The target is the ribosomal silencing factor RsfS from Nitrospirota.

Target sequence: MSVSESKAKALAVASAILDKKATDVLILHIAKLTSVADYLVIGSGDSERQARAMADHVGDVLTAQGHRPLSTEGASSAKWVVMDFGDVIVHIFQKDIREHYALERLWGDAGQIRLPEERAVKAAPPTRTATRPARTRKRV

Starting nanobody, numbered sequentially along the chain: EVQLVESGGGLVQAGGSLGLSCSASGLNIRYSILGWYRQAPGKQREFVARINHLGLTDYADTVKGRFTISRDNAKNTVYLQMNSLKPEDTAVYYCSSLNTDLEEYWGQGTLVTVSS

In silico complex, binder last:
């Protein structure tokens, strides 16, 4: 899989978990640190139900793009779900598990990819720093 | 039944090197976080090193640059290469495994003694 194709897959994963209101979302370019995968996408949910919804949605979105996971681990407890797409690895944590085990220390040396600024309104994104106080619309 | 069995401990002179291994049986370590901890007499068990399924590592400051953790999933084994050993490294070393269901497994430990 090409580097640009793997990056697009990682971005689609991040978008999918954000659709389910994931917090603390990170995309890490890890190809220089390991040969196992090119990208690591990490997100947190507040509950077992939310973590499952995030994992299910990632699966649906990626399958629609022709990408099925090689494996999924931890889905039954949904405390820490690993979805392995080969070149992209997805970690979905309940928030307290991520903190309790200090898992961030395991990837602190990886280069981060900035996430696209979250869309605050449906109509049009801000050009850069412009604010539109008239909008209060909720979007997923 | 699940077992983690450490080996490779022993007596070594300060400045020397020692390699530890930990073989797992009854579980597959592929996606587990694997670690090494140590406990010196009269002290609490302390973190030494850990490695995730991607091969990314984390070390205690006291061992960084001297110790190297590695894993071999085909052999279901995790290793700790210890170089430039100091008397302060004397302890019982335990390997550990944390799977995605948050089940923690521990070995029985192997003694490392570093003489001055």
């Amino acid at each position: 899989m090409s580097v640009s194709e793997s990056k697009a897959k990682a971005l689609a994963v991040a978008s999918a978990i954000l659709d389910k209101k994931a917090t603390d979302v990170l995309i890490l370019h890890i190809a220089k640190l390991t040969s196992v995968a090119d990208y690591l996408v990490i997100g947190s949910g507040d509950s077992e139900r939310q973590a499952r919804a995030m994992a299910d949605h990632v699966g649906d979105v990626l399958t629609a793009q022709g990408h099925r996971p090689l494996s999924t681990e931890g889905a039954s407890s949904a405390k820490w779900v690993v979805m392995d797409f080969g070149d992209v690895i997805v970690h979905i944590f309940q928030k307290d598990i991520r903190e309790h085990y200090a898992l961030e220390r395991l990837w602190g040396d990886a280069g981060q990819i900035r996430l696209p600024e979250e869309r605050a309104v449906k109509a049009a994104p801000p050009t850069r720093t412009a604010t539109r106080p008239a909008r209060t619309r909720k979007r997923v | 039944e699940v077992q983690l069995v450490e080996s490779g401990g022993g007596l070594v002179q300060a400045g020397g090197s020692l390699g530890l291994s930990c073989s797992a049986s009854g579980l597959n370590i592929r996606y587990s976080i694997l670690g090494w901890y140590r406990q010196a007499p009269g002290k609490q068990r302390e973190f030494v090193a850990r490695i995730n399924h991607l091969g990314l590592t984390d070390y205690a400051d006291t061992v960084k640059g001297r110790f190297t953790i590695s894993r071999d999933n085909a052999k279901n084994t995790v290793y700790l290469q210890m170089n430039s050993l100091k008397p302060e490294d004397t302890a019982v070393y335990y390997c550990s495994s944390l799977n995605t269901d948050l089940e923690e497994y521990w070995g029985q430990g192997t003694l490392v003694t570093v003489s001055s």

All structures and binding changes here are computed predictions, not measurements.

What does Y59D do in the nanobody's CDR2? The predicted effect is neutral, and the starting design remains the running best. The tyrosine only grazes target R105 and the aspartate finds no steady partner, so there seems little to lose.

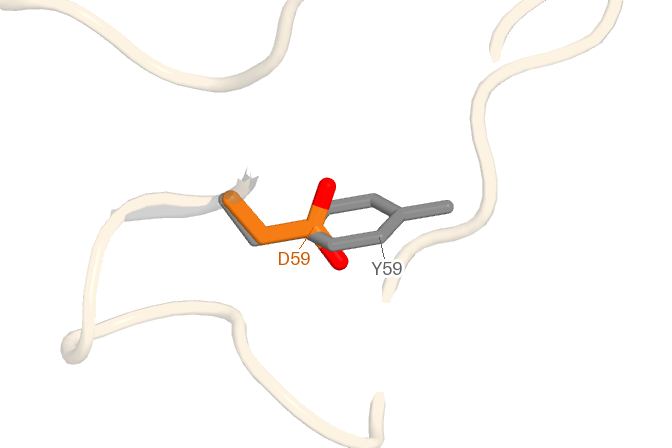
Y59D with the old binder overlaid on the new pose, old side chain gray and new orange; target residues, blue in close-ups, are too distant to appear. The close-ups each come from a single predicted structure, whose polar contacts are dashed; only those that persist from model to model count as bonds in the text.

How do H53F in CDR2 and T100V in CDR3 fare together? The design ranks worse. F53 adds target W80 to the histidine's contact with H91. V100 still rests on target E73 and W80 but lacks the hydroxyl that bonded to the G74 backbone. Binder N52 gains a hydrogen bond, while binder R50 loses its bonds to the backbone of target Y101 and A102. These polar losses may outweigh the added packing.

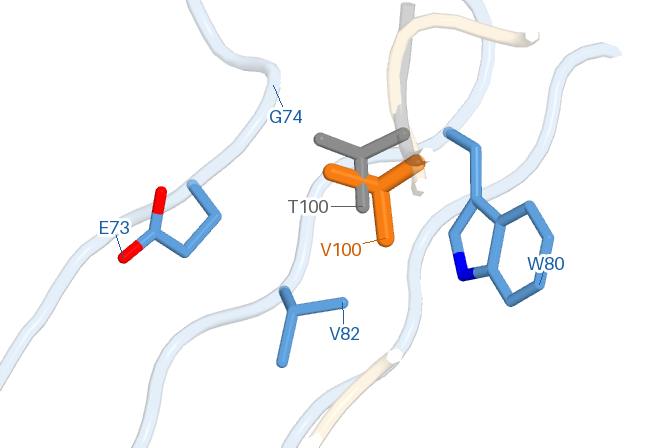
T100V beside target E73, G74, W80 and V82.

What about T100K alone? The predicted effect is strongly negative, and no reliable pose emerges. A long, charged lysine may not fit where the compact threonine nestles against target E73 and W80.

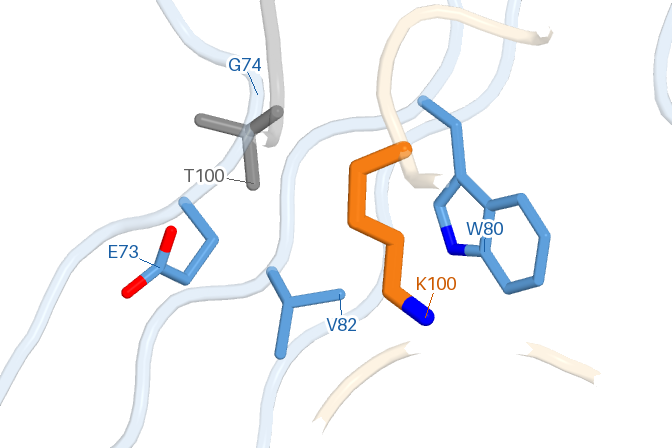
T100K with target E73, G74, W80 and V82.

What happens with N52D and T57M in CDR2? This is expected to be a stronger binder, and it becomes the running best. D52 settles against target L106, which the asparagine only brushed, while M57 remains at the fringe. Closer packing may help, but these small shifts explain little, and neither mutation can take the credit alone.

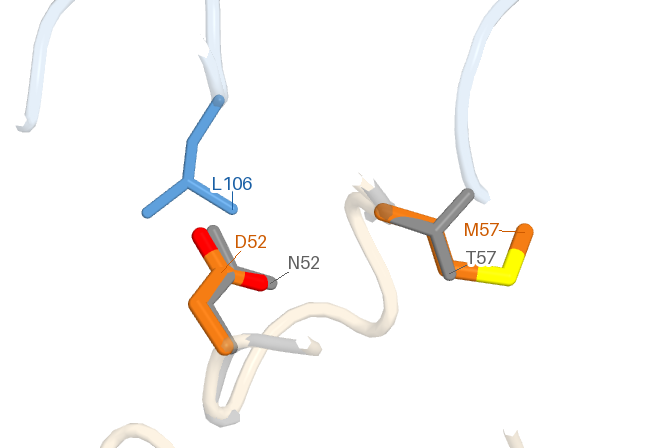
N52D and T57M near target L106, with the old binder overlaid on the new pose.

How does CDR2 respond to R50Y and L54I? The pair ranks worse, and the pose shifts. Y50 keeps contact with target L106 but drops the arginine's bonds to the Y101 and A102 backbone. I54 retains target T34 and V36 but trades L40 and I89 for W107. New hydrogen bonds from binder D52 and H53 apparently do not compensate.

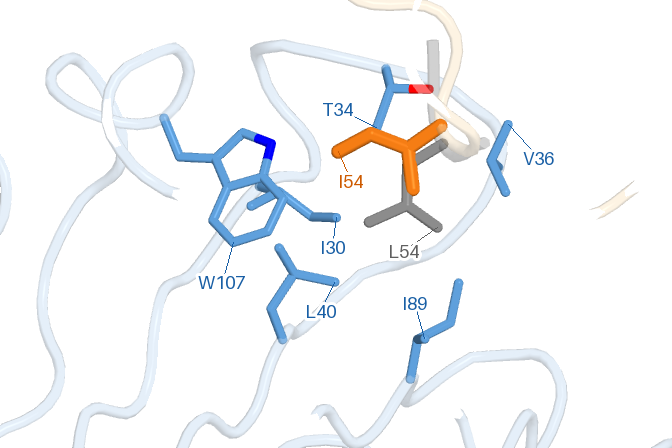
L54I among target T34, V36, L40, I89 and W107.

Where do I33L in CDR1 and L102Y in CDR3 lead? To what is expected to be a much weaker binder. Residue 33 leaves target W80 for L103. The tyrosine keeps the leucine's contacts with target K79, I97 and Y101 and adds H100. Losing the isoleucine's fit or adding a bulky ring could each be responsible.

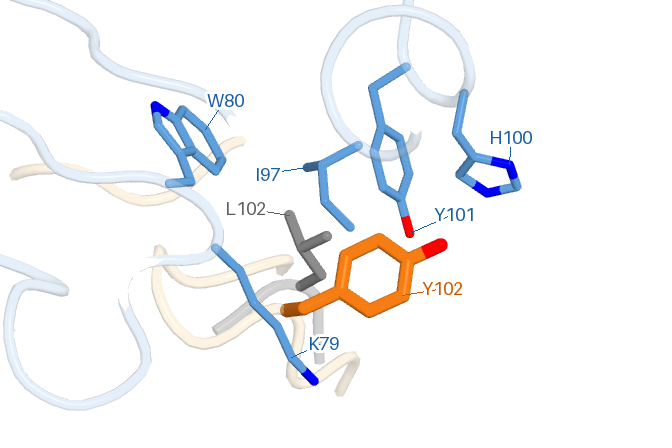
L102Y with target K79, W80, I97, H100 and Y101.

What comes of D52T with D101H? The design ranks far worse and has no dependable pose. The mutations replace one aspartate lying against target L106 and another, in CDR3, hydrogen bonded to target S77. Their effects cannot be separated.

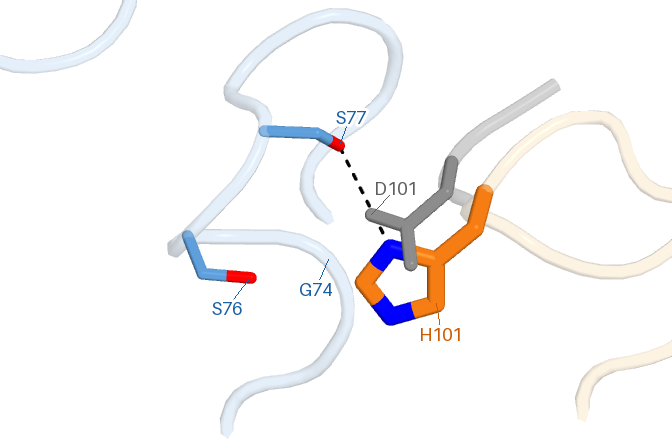
D101H near target G74, S76 and S77.

And L98I with D101K, both in CDR3? The predicted effect is negative. I98 meets target Y101 as the leucine did, but K101 merely skims target S76 and S77. Losing the aspartate's hydrogen bond to S77 is a plausible cause, though the isoleucine could contribute.

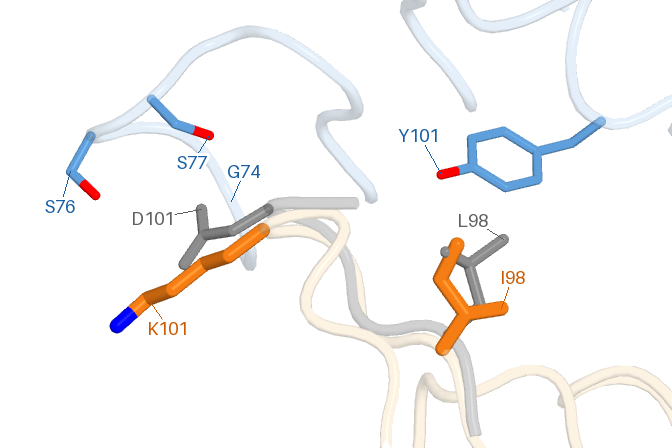
L98I and D101K with target G74, S76, S77 and Y101.

Does Y105F, at the end of CDR3, make a difference? The ranking is about the same, so the running best stays. Neither ring has a lasting target contact, which probably makes the hydroxyl dispensable.

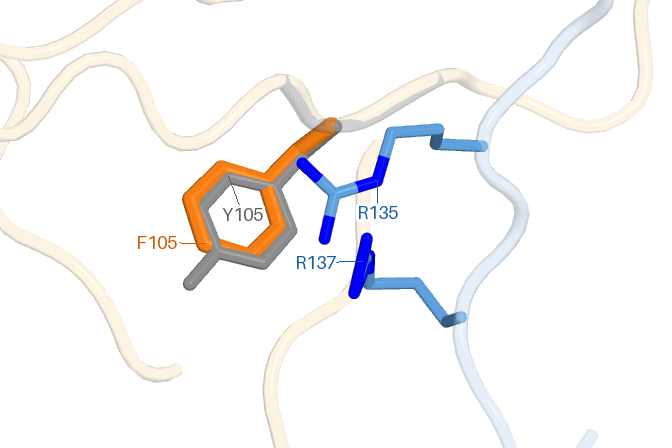
Y105F near target R135 and R137, with the old binder overlaid on the new pose.

What follows from Y31L in CDR1 and E104N in CDR3? A much weaker binder is expected. The tyrosine hydrogen bonds to target S71 and D84 and lies across E73 and V82, whereas leucine keeps only E73. Residue 104 loses its faint touch on target Y101. The larger visible loss is at 31, although the pair leaves the cause open.

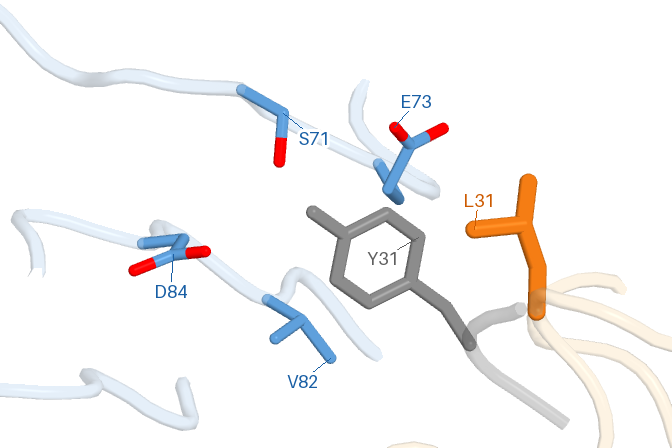
Y31L beside target S71, E73, V82 and D84.

How does I33Y combine with H53I? The predicted effect is roughly neutral, and neither is kept. Y33 holds target W80 and extends to L103 and L106, while I53 adds target V82 to H91. Binder Y31 loses its bond to target S71. Broader hydrophobic contact brings no evident net gain here.

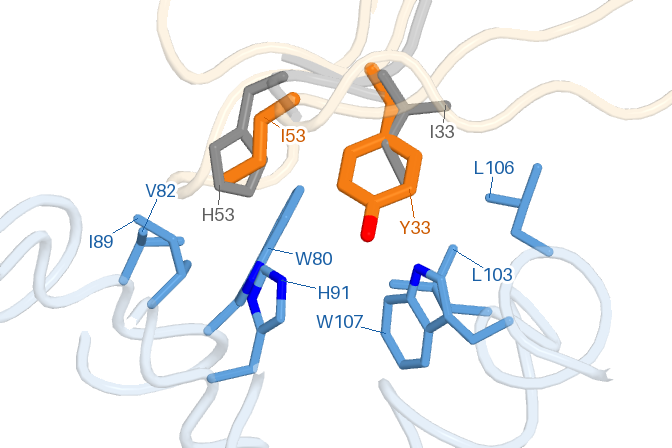
I33Y and H53I among target W80, V82, H91, L103 and L106.

What does M57Y change in CDR2? The ranking hardly moves, and methionine stays. Both side chains only graze target L106, suggesting a tolerant position at the edge of the interface.

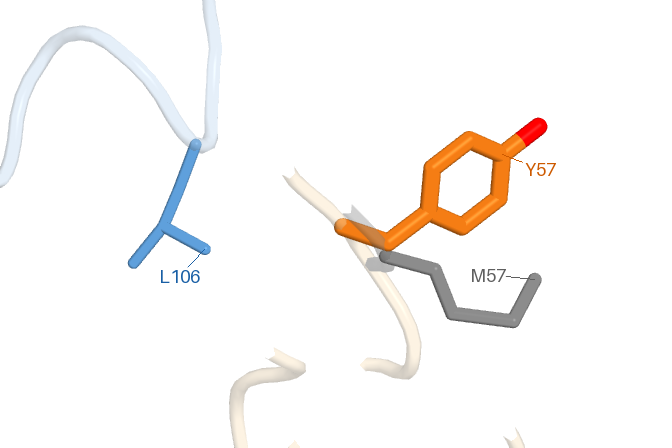
M57Y beside target L106.

What is the effect of L98K? The design ranks far worse, with no trustworthy pose. Leucine offers a nonpolar surface to target Y101, and a charged group is probably costly to bury there.

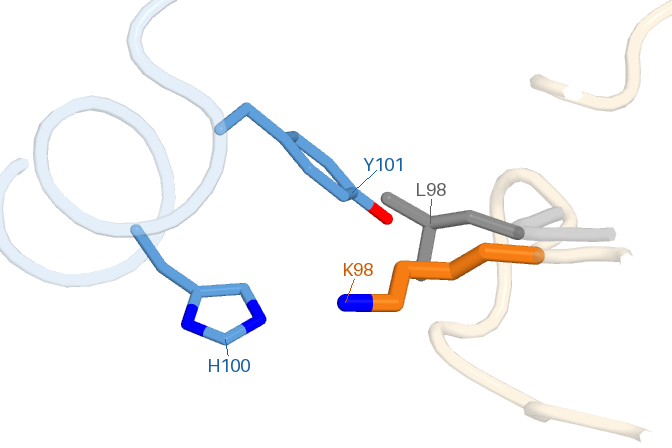
L98K near target H100 and Y101.

How does I33L fare alongside E104R? The predicted effect is strongly negative, again without a reliable pose. The pair alters the contact with target W80 and reverses a charge near target Y101. Both designs with leucine at 33 rank far worse, but each carries a second mutation.

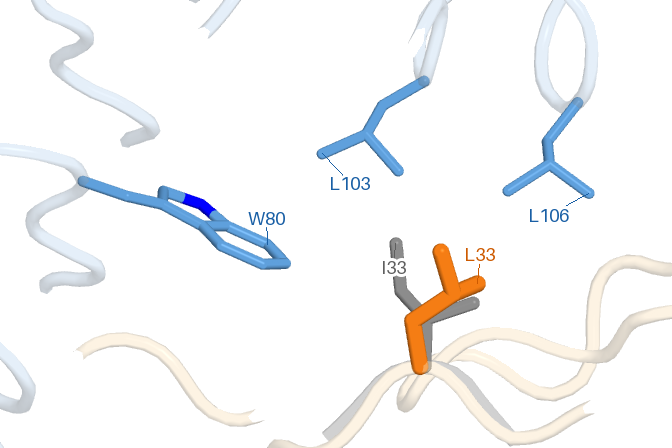
I33L with target W80, L103 and L106.

What does L102I do in CDR3? It ranks better and becomes the running best. Isoleucine preserves the contacts with target K79, I97 and Y101 and also reaches W80, while binder E104 now rests against Y101. The two side chains are the same size, so branching nearer the backbone probably suits this largely hydrophobic patch.

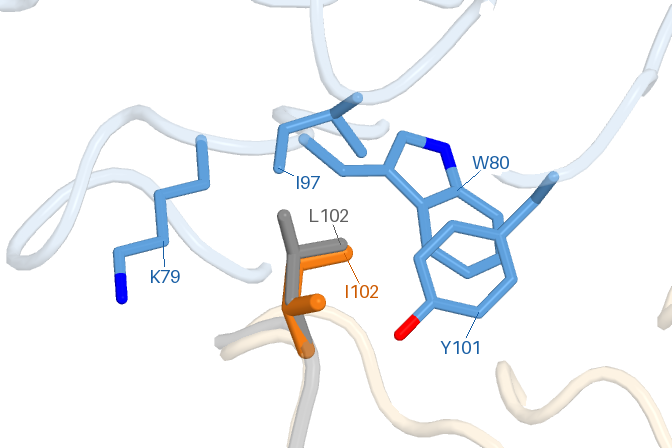
L102I among target K79, W80, I97 and Y101.

What happens with Y31F? Predicted binding is essentially unchanged, and tyrosine is retained. Phenylalanine gives up the hydrogen bonds to target S71 and D84 but still covers E73 and V82. The ring therefore seems to matter more than its hydroxyl.

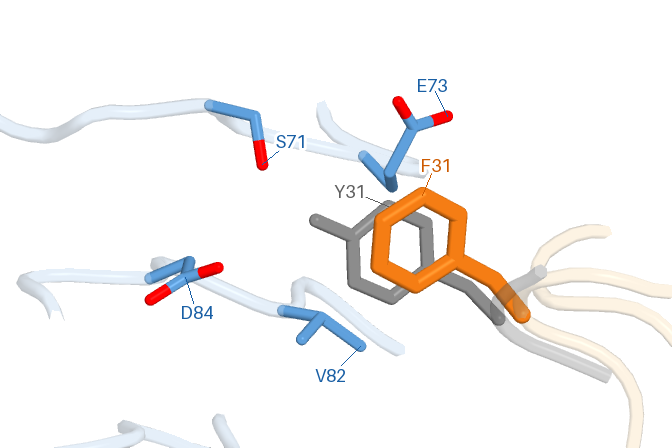
Y31F with target S71, E73, V82 and D84.

And I102A? This is expected to be a much weaker binder. Alanine still touches target K79 and I97 but loses W80 and Y101, and binder E104 loses a hydrogen bond to Y101. A methyl group is probably too small to fill the space by those rings.

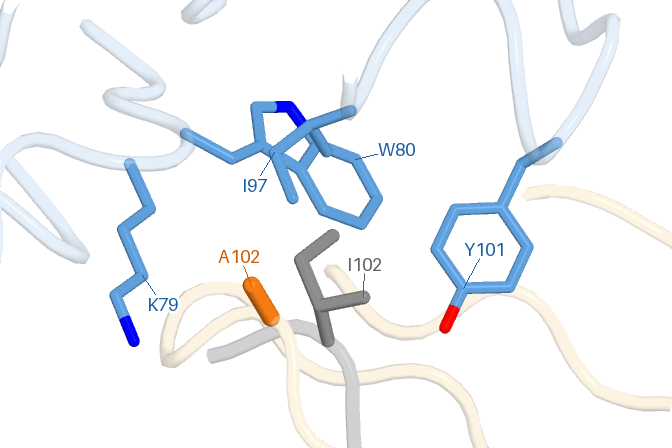
I102A among target K79, W80, I97 and Y101.

What do Y31H and the CDR2 mutation L56R do together? The design ranks far worse, and the pose shifts. H31 keeps only target E73. R56 retains the leucine's contact with target L33, reaches L106 and W107, and forms a salt bridge with D109, but binder L54 slips off target L40. The new contacts apparently cannot offset the lost ones.

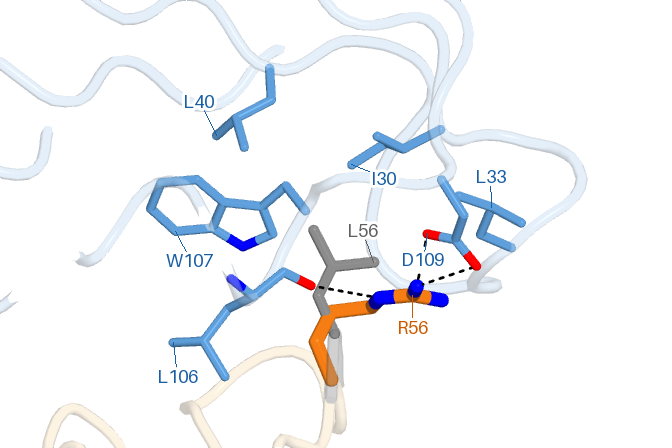
L56R with target L33, L40, L106, W107 and D109.

The best design overall carries N52D, T57M and L102I. It ranks far better than the start, and its predicted interface is moderately confident.

Final sequence: EVQLVESGGGLVQAGGSLGLSCSASGLNIRYSILGWYRQAPGKQREFVARIDHLGLMDYADTVKGRFTISRDNAKNTVYLQMNSLKPEDTAVYYCSSLNTDIEEYWGQGTLVTVSS

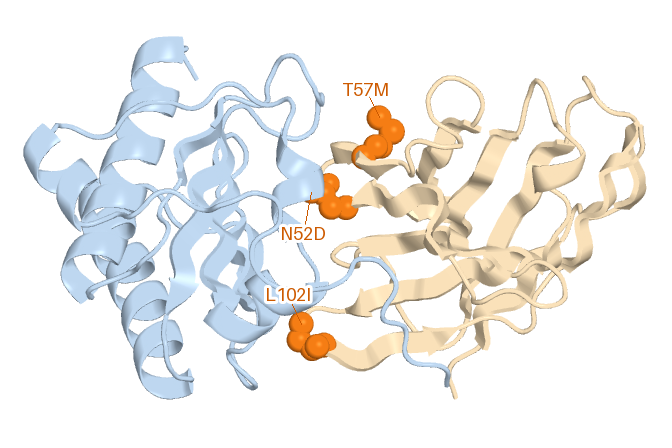
The final complex, with the target pale blue, the binder pale orange and the side chains that differ from the start as orange spheres.

For this target, the predictions favor well-fitted hydrophobic side chains bordered by polar contacts. The clearest preference is in CDR3, where isoleucine at binder position 102 fits against target K79, W80, I97 and Y101. Beside it, the best design keeps L98 on target Y101, a compact T100 on E73 and W80, and acidic residues at 101 and 104 that hydrogen bond to target S77 and Y101.

In CDR1, position 31 appears to want tyrosine or phenylalanine over target E73 and V82. Binder I33 meets target W80, and binder R30, never varied, forms a salt bridge with target D84. In CDR2, the favored arrangement has R50 bonding to the target backbone, D52 against target L106, H53 bonding to H91, L54 on V36, L40 and I89, L56 on L33, and D58 paired with R105. Apart from the untested D58, these were changed only in pairs, so their individual importance is uncertain. Binder positions 57, 59 and 105 look tolerant.

The predictions argue most directly against lysine at 98 or 100 and alanine at 102. Paired mutations also suggest caution about leucine at 33, leucine or histidine at 31, and replacing R50, D101 or E104. Extra contacts alone do not ensure better predicted binding, especially when existing ones are lost.